User: The target is a phage tail assembly protein from Sutterellaceae, or possibly one domain of it: MKPVEVILKTPVTYKGTTFEKLSFRVPILADVKALKMMGDEKTNAEAFDHVMQYAQRLCTTIEPAAFGQVTVEDSMAIAKAITPLFGVPPVGEND

The starting design is a 68-residue minibinder: DEEDKELWKKFFMNFYISMGDFEVKEFGYDKDEVIKRQEKFKEIFSKNSKDKEEVKKKFNKLIEKIKQ

Modelled complex:
Amino acid sequence: MKPVEVILKTPVTYKGTTFEKLSFRVPILADVKALKMMGDEKTNAEAFDHVMQYAQRLCTTIEPAAFGQVTVEDSMAIAKAITPLFGVPPVGEND
Amino acid sequence: DEEDKELWKKFFMNFYISMGDFEVKEFGYDKDEVIKRQEKFKEIFSKNSKDKEEVKKKFNKLIEKIKQ
């Protein structure tokens, strides 16, 4: 797997710099040990929120505190883009 | 290190279980293709699992949710 990049429709400003693109690294074992495991989610909204916690940890461009500025639309794009980093290939697009 | 391998497997299994419905309903992936994938994963993850019936139950519940 290689790092993924997500182009934001709504740029995020972090420490005076405007970012139009976020980068996410490949997770390592330490990430798996530090992240709360999924599995207890009762709704898709809970699952989405949990994936965004993963995104915050893997992001190499901005810090977790800046993710509050990411729009819902861009957050959906992020969740879709980082899913393959956990070994889940996109279904129906690029097998 | 066997403990680390089992942690990775459990993490990924739970990720697939949690995200399968989301992929269809929110990402717009093809329902039939996601169900086919999840049926395959149900067999893979249950095959050598100590808790085969719980694994199958979790995947069956997910597949029914996707069909809704």

What is the site like?

Expert: It combines target helices, bearing hydrophobic residues such as Val32, Phe48, Met76 and Phe86, with loops around Met37 and from Gly87 to Asn94. The starting design has no reliable placement on the target. Every structure and binding effect here is predicted by computation, not measured. Each trial mutates the template, meaning the best design so far.

User: What comes of alanine in place of the binder's Tyr16, with tyrosine in place of Phe45?

Expert: A large predicted gain, and this becomes the template. Ala16, in helix 1, grazes the target's Val88, while Tyr45, in helix 2, makes no lasting target contact. Removing a bulky ring may let helix 1 settle, but neither mutation is tested alone.

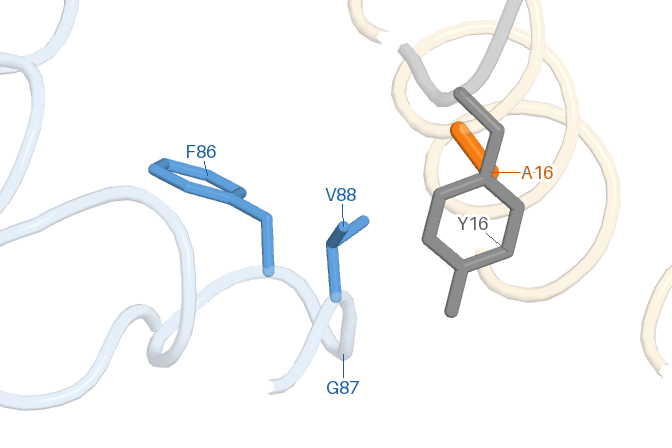
Alanine in place of Tyr16 near target Phe86, Gly87 and Val88, with the old side chain gray, the new orange and target residues blue. These views use one predicted model apiece and draw its polar contacts as dashes; the text goes by what most predictions agree on, which may be fewer bonds.

User: And glutamine in place of Phe22?

Expert: It comes out far behind in the prediction. Phe22, in helix 1, rests against the target's Asn44, Phe48 and Met76. Polar glutamine probably cannot cover that mostly greasy patch, and the binder loses its defined placement.

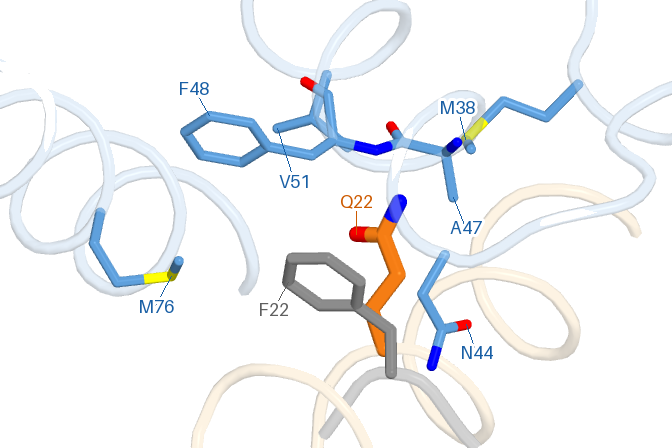
Glutamine in place of Phe22, overlaid on the template's pose, near target Asn44, Phe48 and Met76.

User: What about glutamine in place of Asn14?

Expert: That brings a large predicted loss. Asn14, in helix 1, lies against the target's Met37, whereas the variant has no dependable fit. Glutamine keeps the amide but is a carbon longer, so length may matter.

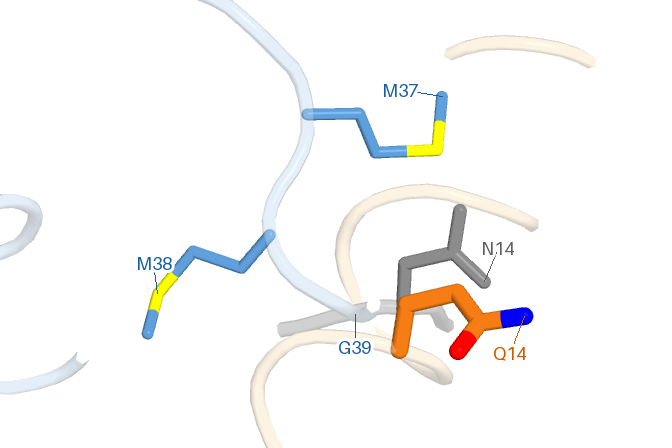
Glutamine in place of Asn14, beside target Met37, Met38 and Gly39.

User: Lysine in place of Phe12, with arginine in place of Glu23?

Expert: The pair falls far behind in the prediction, with no settled position. In helix 1, Phe12 meets the target's Phe86 and Gly87, while Glu23 only brushes its Thr83 and Val88. Burying a charge where the ring sits could be costly, but the charge reversal at 23 may also contribute.

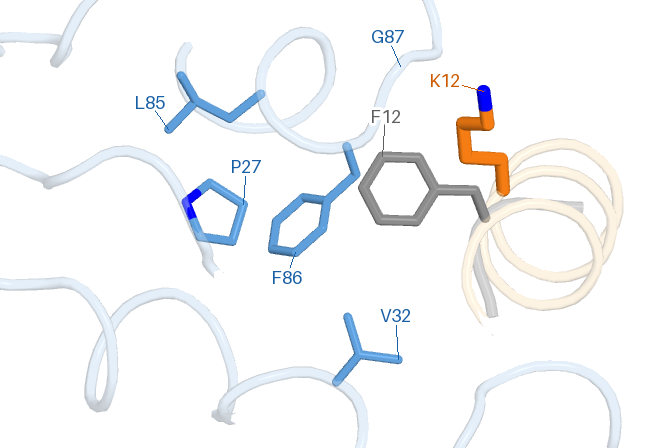
Lysine in place of Phe12, near target Leu85, Phe86 and Gly87.

User: How does asparagine in place of Asp21 fare, with isoleucine in place of Leu62?

Expert: It is a predicted loss. Asp21, in helix 1, hydrogen-bonds to the target's Asn44, which Asn21 hardly reaches. Position 62, in helix 3, has no steady target contact either way. The binder's Glu26 gains a hydrogen bond to Asn44, but its Phe12, Phe22 and Tyr29 lose contact with target Gly87, Met76 and Lys80, respectively, suggesting looser packing.

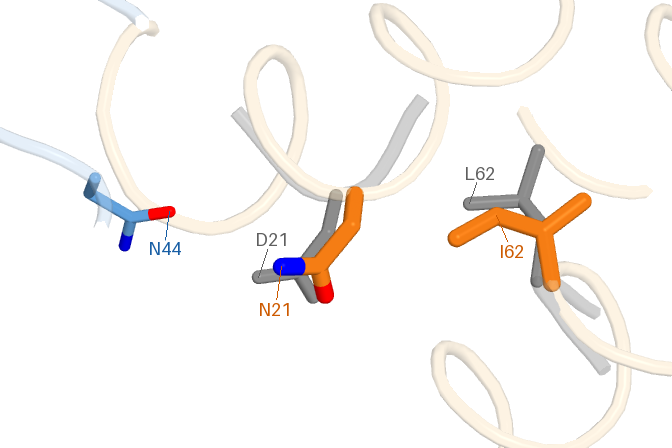
Asparagine in place of Asp21 and isoleucine in place of Leu62, with target Asn44.

User: And asparagine in place of Asp21 alone?

Expert: The predicted loss is large. Asn21 keeps the hydrogen bond to target Asn44 and binder Glu26 adds one, while binder Tyr29 leaves target Pro90. Ile62 seems to soften the loss in the previous trial, though the contacts do not explain why.

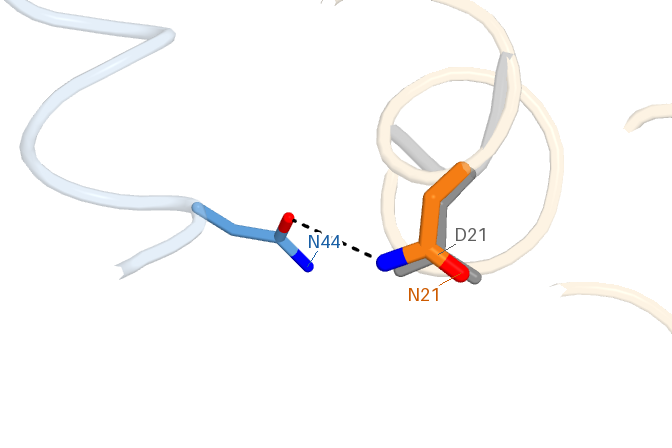
Asparagine in place of Asp21, beside target Asn44.

User: What about asparagine in place of Asp30?

Expert: It comes out ahead in the prediction and becomes the template. Asp30, in the loop after helix 1, has no lasting target partner. Asn30 makes a backbone-to-backbone hydrogen bond with the target's Gly92 and also hydrogen-bonds to its Asn94. Dropping the negative charge may ease the approach of the target's acidic tail.

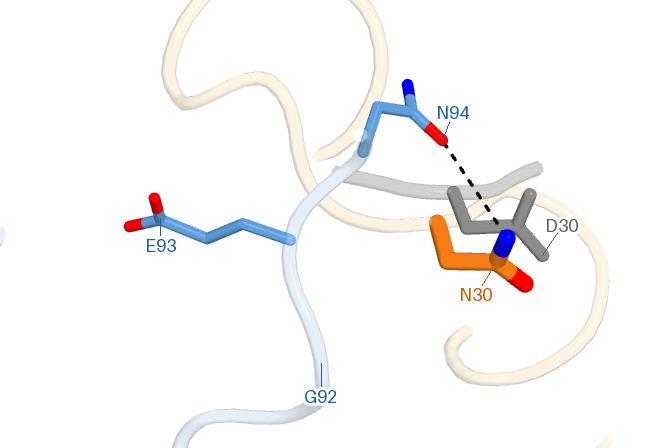
Asparagine in place of Asp30, near target Gly92, Glu93 and Asn94.

User: Leucine in place of Phe11, with serine in place of Asp21?

Expert: Together they give a large predicted loss and an uncertain placement. Phe11, in helix 1, nestles among the target's Val32, Leu35, Met37, Tyr54 and Phe86, while Asp21 now only skims target Asn44. Leucine may underfill the pocket, but the two effects cannot be separated.

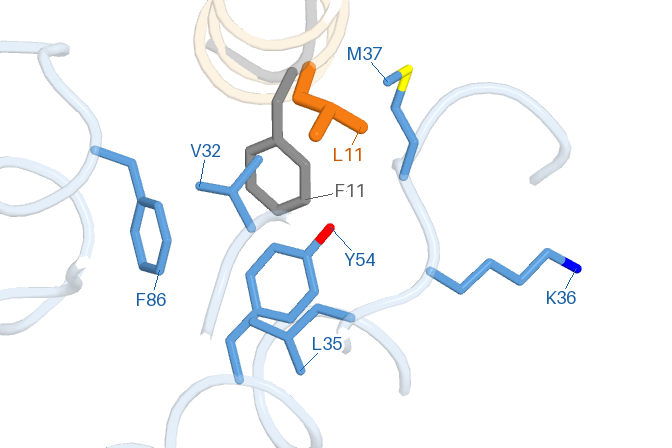
Leucine in place of Phe11, overlaid on the template's pose, among target Val32, Leu35, Met37, Tyr54 and Phe86.

User: What does leucine in place of Glu23 do?

Expert: It puts the design far behind in the prediction, without a reliable fit. Glu23's faint contact with target Thr83 and Val88 does not account for so large an effect.

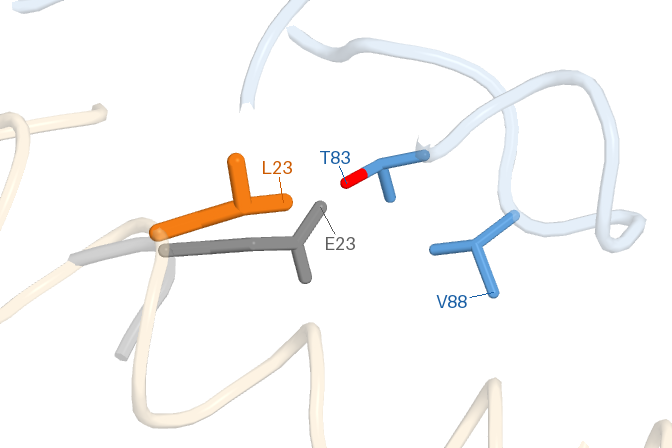
Leucine in place of Glu23, overlaid on the template's pose, near target Thr83 and Val88.

User: And isoleucine in place of Phe15?

Expert: A large predicted loss follows. Phe15, in helix 1, spans the target's Met38, Tyr54, Thr83, Phe86 and Val88, and the variant finds no clear seat. Isoleucine is hydrophobic too, but its shorter, branched shape probably cannot bridge them.

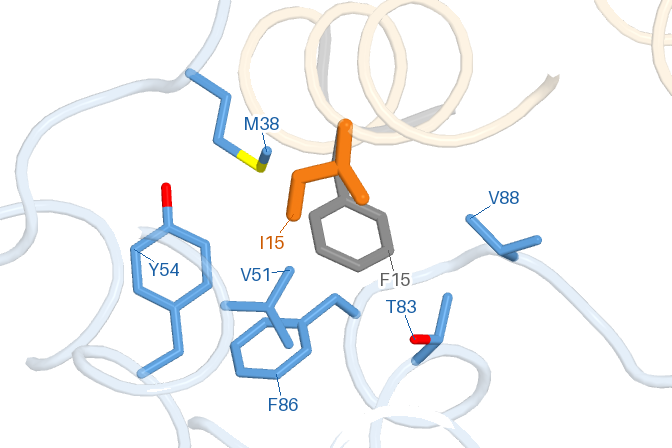
Isoleucine in place of Phe15, among target Met38, Tyr54, Thr83, Phe86 and Val88.

User: Glycine in place of Trp8, with methionine in place of Arg37?

Expert: This variant comes out far behind in the prediction, its position unresolved. Trp8, in helix 1, covers the target's Ile28, Leu29 and Val32. Arg37, in helix 2, lies along target Pro89 and Val91 and hydrogen-bonds to the Pro89 backbone. Glycine removes the ring and tends to loosen helices, while methionine's side chain cannot donate that bond, so either could be responsible.

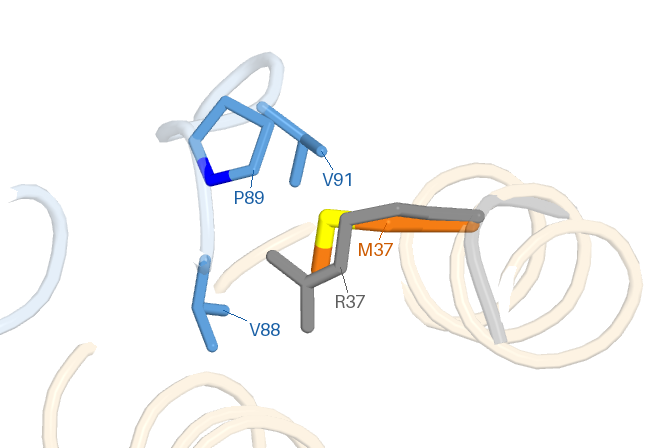
Methionine in place of Arg37, overlaid on the template's pose, near target Val88, Pro89 and Val91.

User: How about tyrosine in place of Phe11?

Expert: The result is a large predicted loss. One added hydroxyl leaves the binder without a dependable placement. Phe11's pocket, between target Val32, Met37, Tyr54 and Phe86, may offer it neither room nor a hydrogen-bond partner.

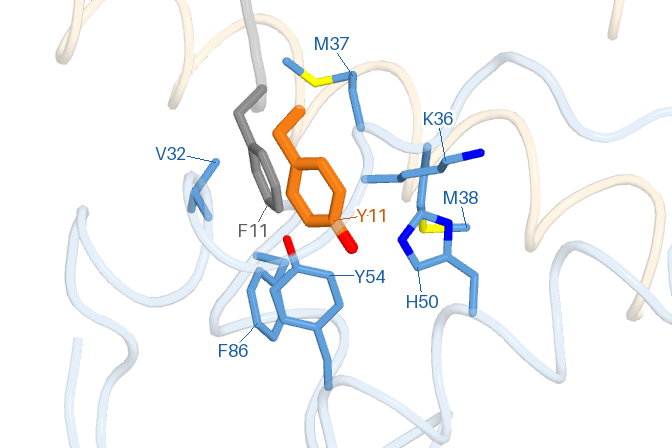
Tyrosine in place of Phe11, among target Val32, Met37, His50, Tyr54 and Phe86.

User: Threonine in place of Trp8, with arginine in place of Glu23?

Expert: They land far behind in the prediction, with no defined interface. Threonine is probably too small to cover target Ile28, Leu29 and Val32 as tryptophan does. However, every variant that replaces Glu23 also loses, so position 8 cannot take sole blame.

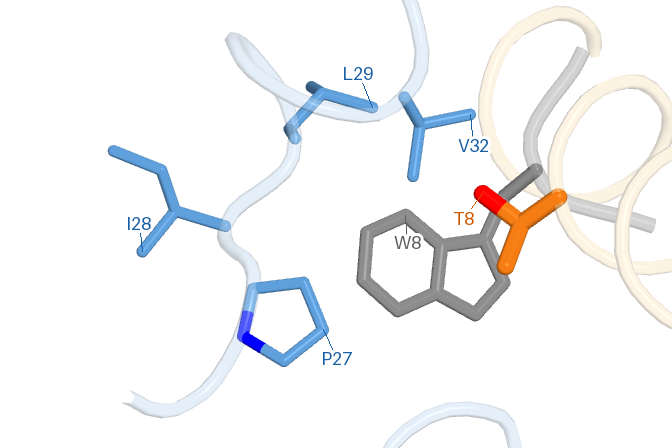
Threonine in place of Trp8, near target Ile28, Leu29 and Val32.

User: And tryptophan in place of Phe11?

Expert: That is a large predicted loss, and no clear arrangement replaces Phe11's packing. The double ring may be too big for the space by target Tyr54 and Phe86. Together with the tyrosine and, less cleanly, the leucine result, this suggests a pocket closely matched to phenylalanine.

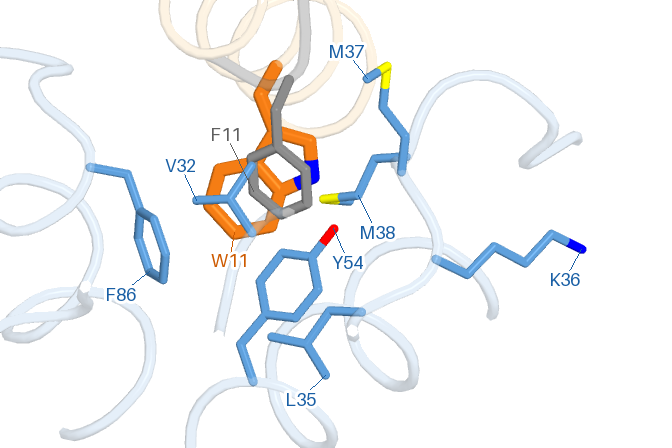
Tryptophan in place of Phe11, among target Val32, Leu35, Met37, Tyr54 and Phe86.

User: What comes of glutamine in place of Arg37?

Expert: The prediction puts it far behind, with the placement uncertain. Glutamine can donate hydrogen bonds, but may be too short to reach the target's Pro89 backbone while lying along its Val91 as arginine does.

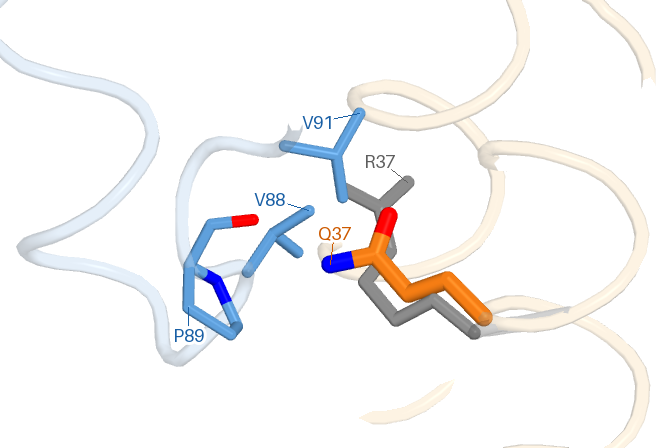
Glutamine in place of Arg37, overlaid on the template's pose, near target Val88, Pro89 and Val91.

User: Leucine in place of Phe27?

Expert: It gives a large predicted loss. Phe27, at the end of helix 1, presses on the target's Met76, Ala79 and Lys80, whereas the variant has no settled fit. A broad, flat ring probably covers that helical surface better than leucine.

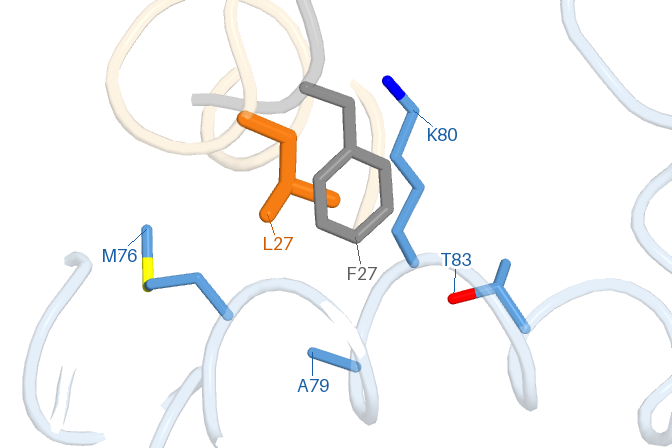
Leucine in place of Phe27, near target Met76, Ala79 and Lys80.

User: And isoleucine in place of Asn14?

Expert: It comes out far behind in the prediction. A hydrophobic residue might seem to suit Asn14's partner, target Met37, yet no reliable placement emerges. Since glutamine also loses, asparagine's particular size and polarity may both matter, though the contact alone does not show why.

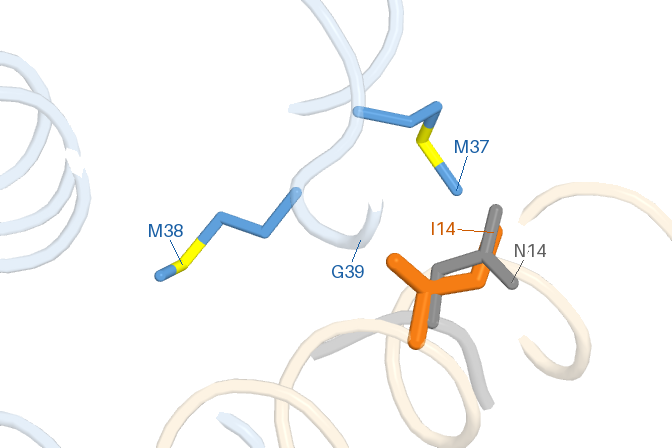
Isoleucine in place of Asn14, beside target Met37, Met38 and Gly39.

User: Which design is best overall?

Expert: The one carrying Ala16, Asn30 and Tyr45, a large predicted gain over the start, with a confidently modelled interface: DEEDKELWKKFFMNFAISMGDFEVKEFGYNKDEVIKRQEKFKEIYSKNSKDKEEVKKKFNKLIEKIKQ

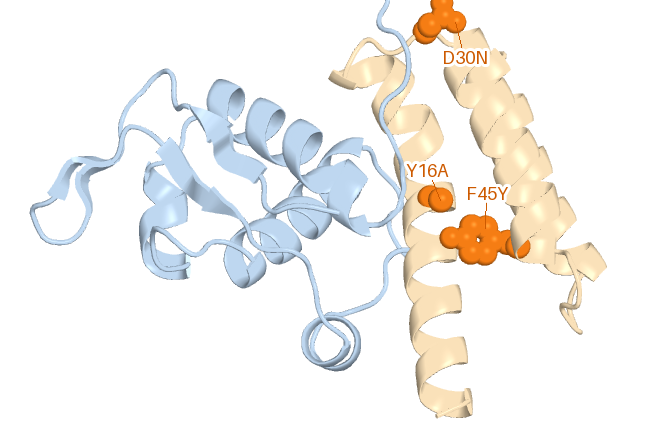
The whole final complex, with the target pale blue, the binder pale orange and side chains that differ from the start as orange spheres.

User: What does this target want from a binder?

Expert: The predictions favor a long helix with an aromatic face. Binder Phe11 and Phe15 sit around target Tyr54 and Phe86, while binder Phe22 and Phe27 flank target Met76. Each loses heavily when replaced alone. Binder Trp8 extends this face toward target Leu29, though no trial isolates it. Untested contacts include binder Met19 against target Met38 and Val51, and binder Asp4 in a salt bridge with target Lys33.

The predictions also favor hydrogen bonds to the target's tail, from a neutral asparagine at binder position 30 and a long arginine at 37, with binder Tyr29 packing alongside. Ala16 and Tyr45 are supported only as a pair.

They disfavor shrinking the binder's interface rings or making them polar, enlarging Phe11, and shortening Arg37. They also favor keeping its Asn14, Asp21 and Glu23, since a light contact does not mean a position is free to change.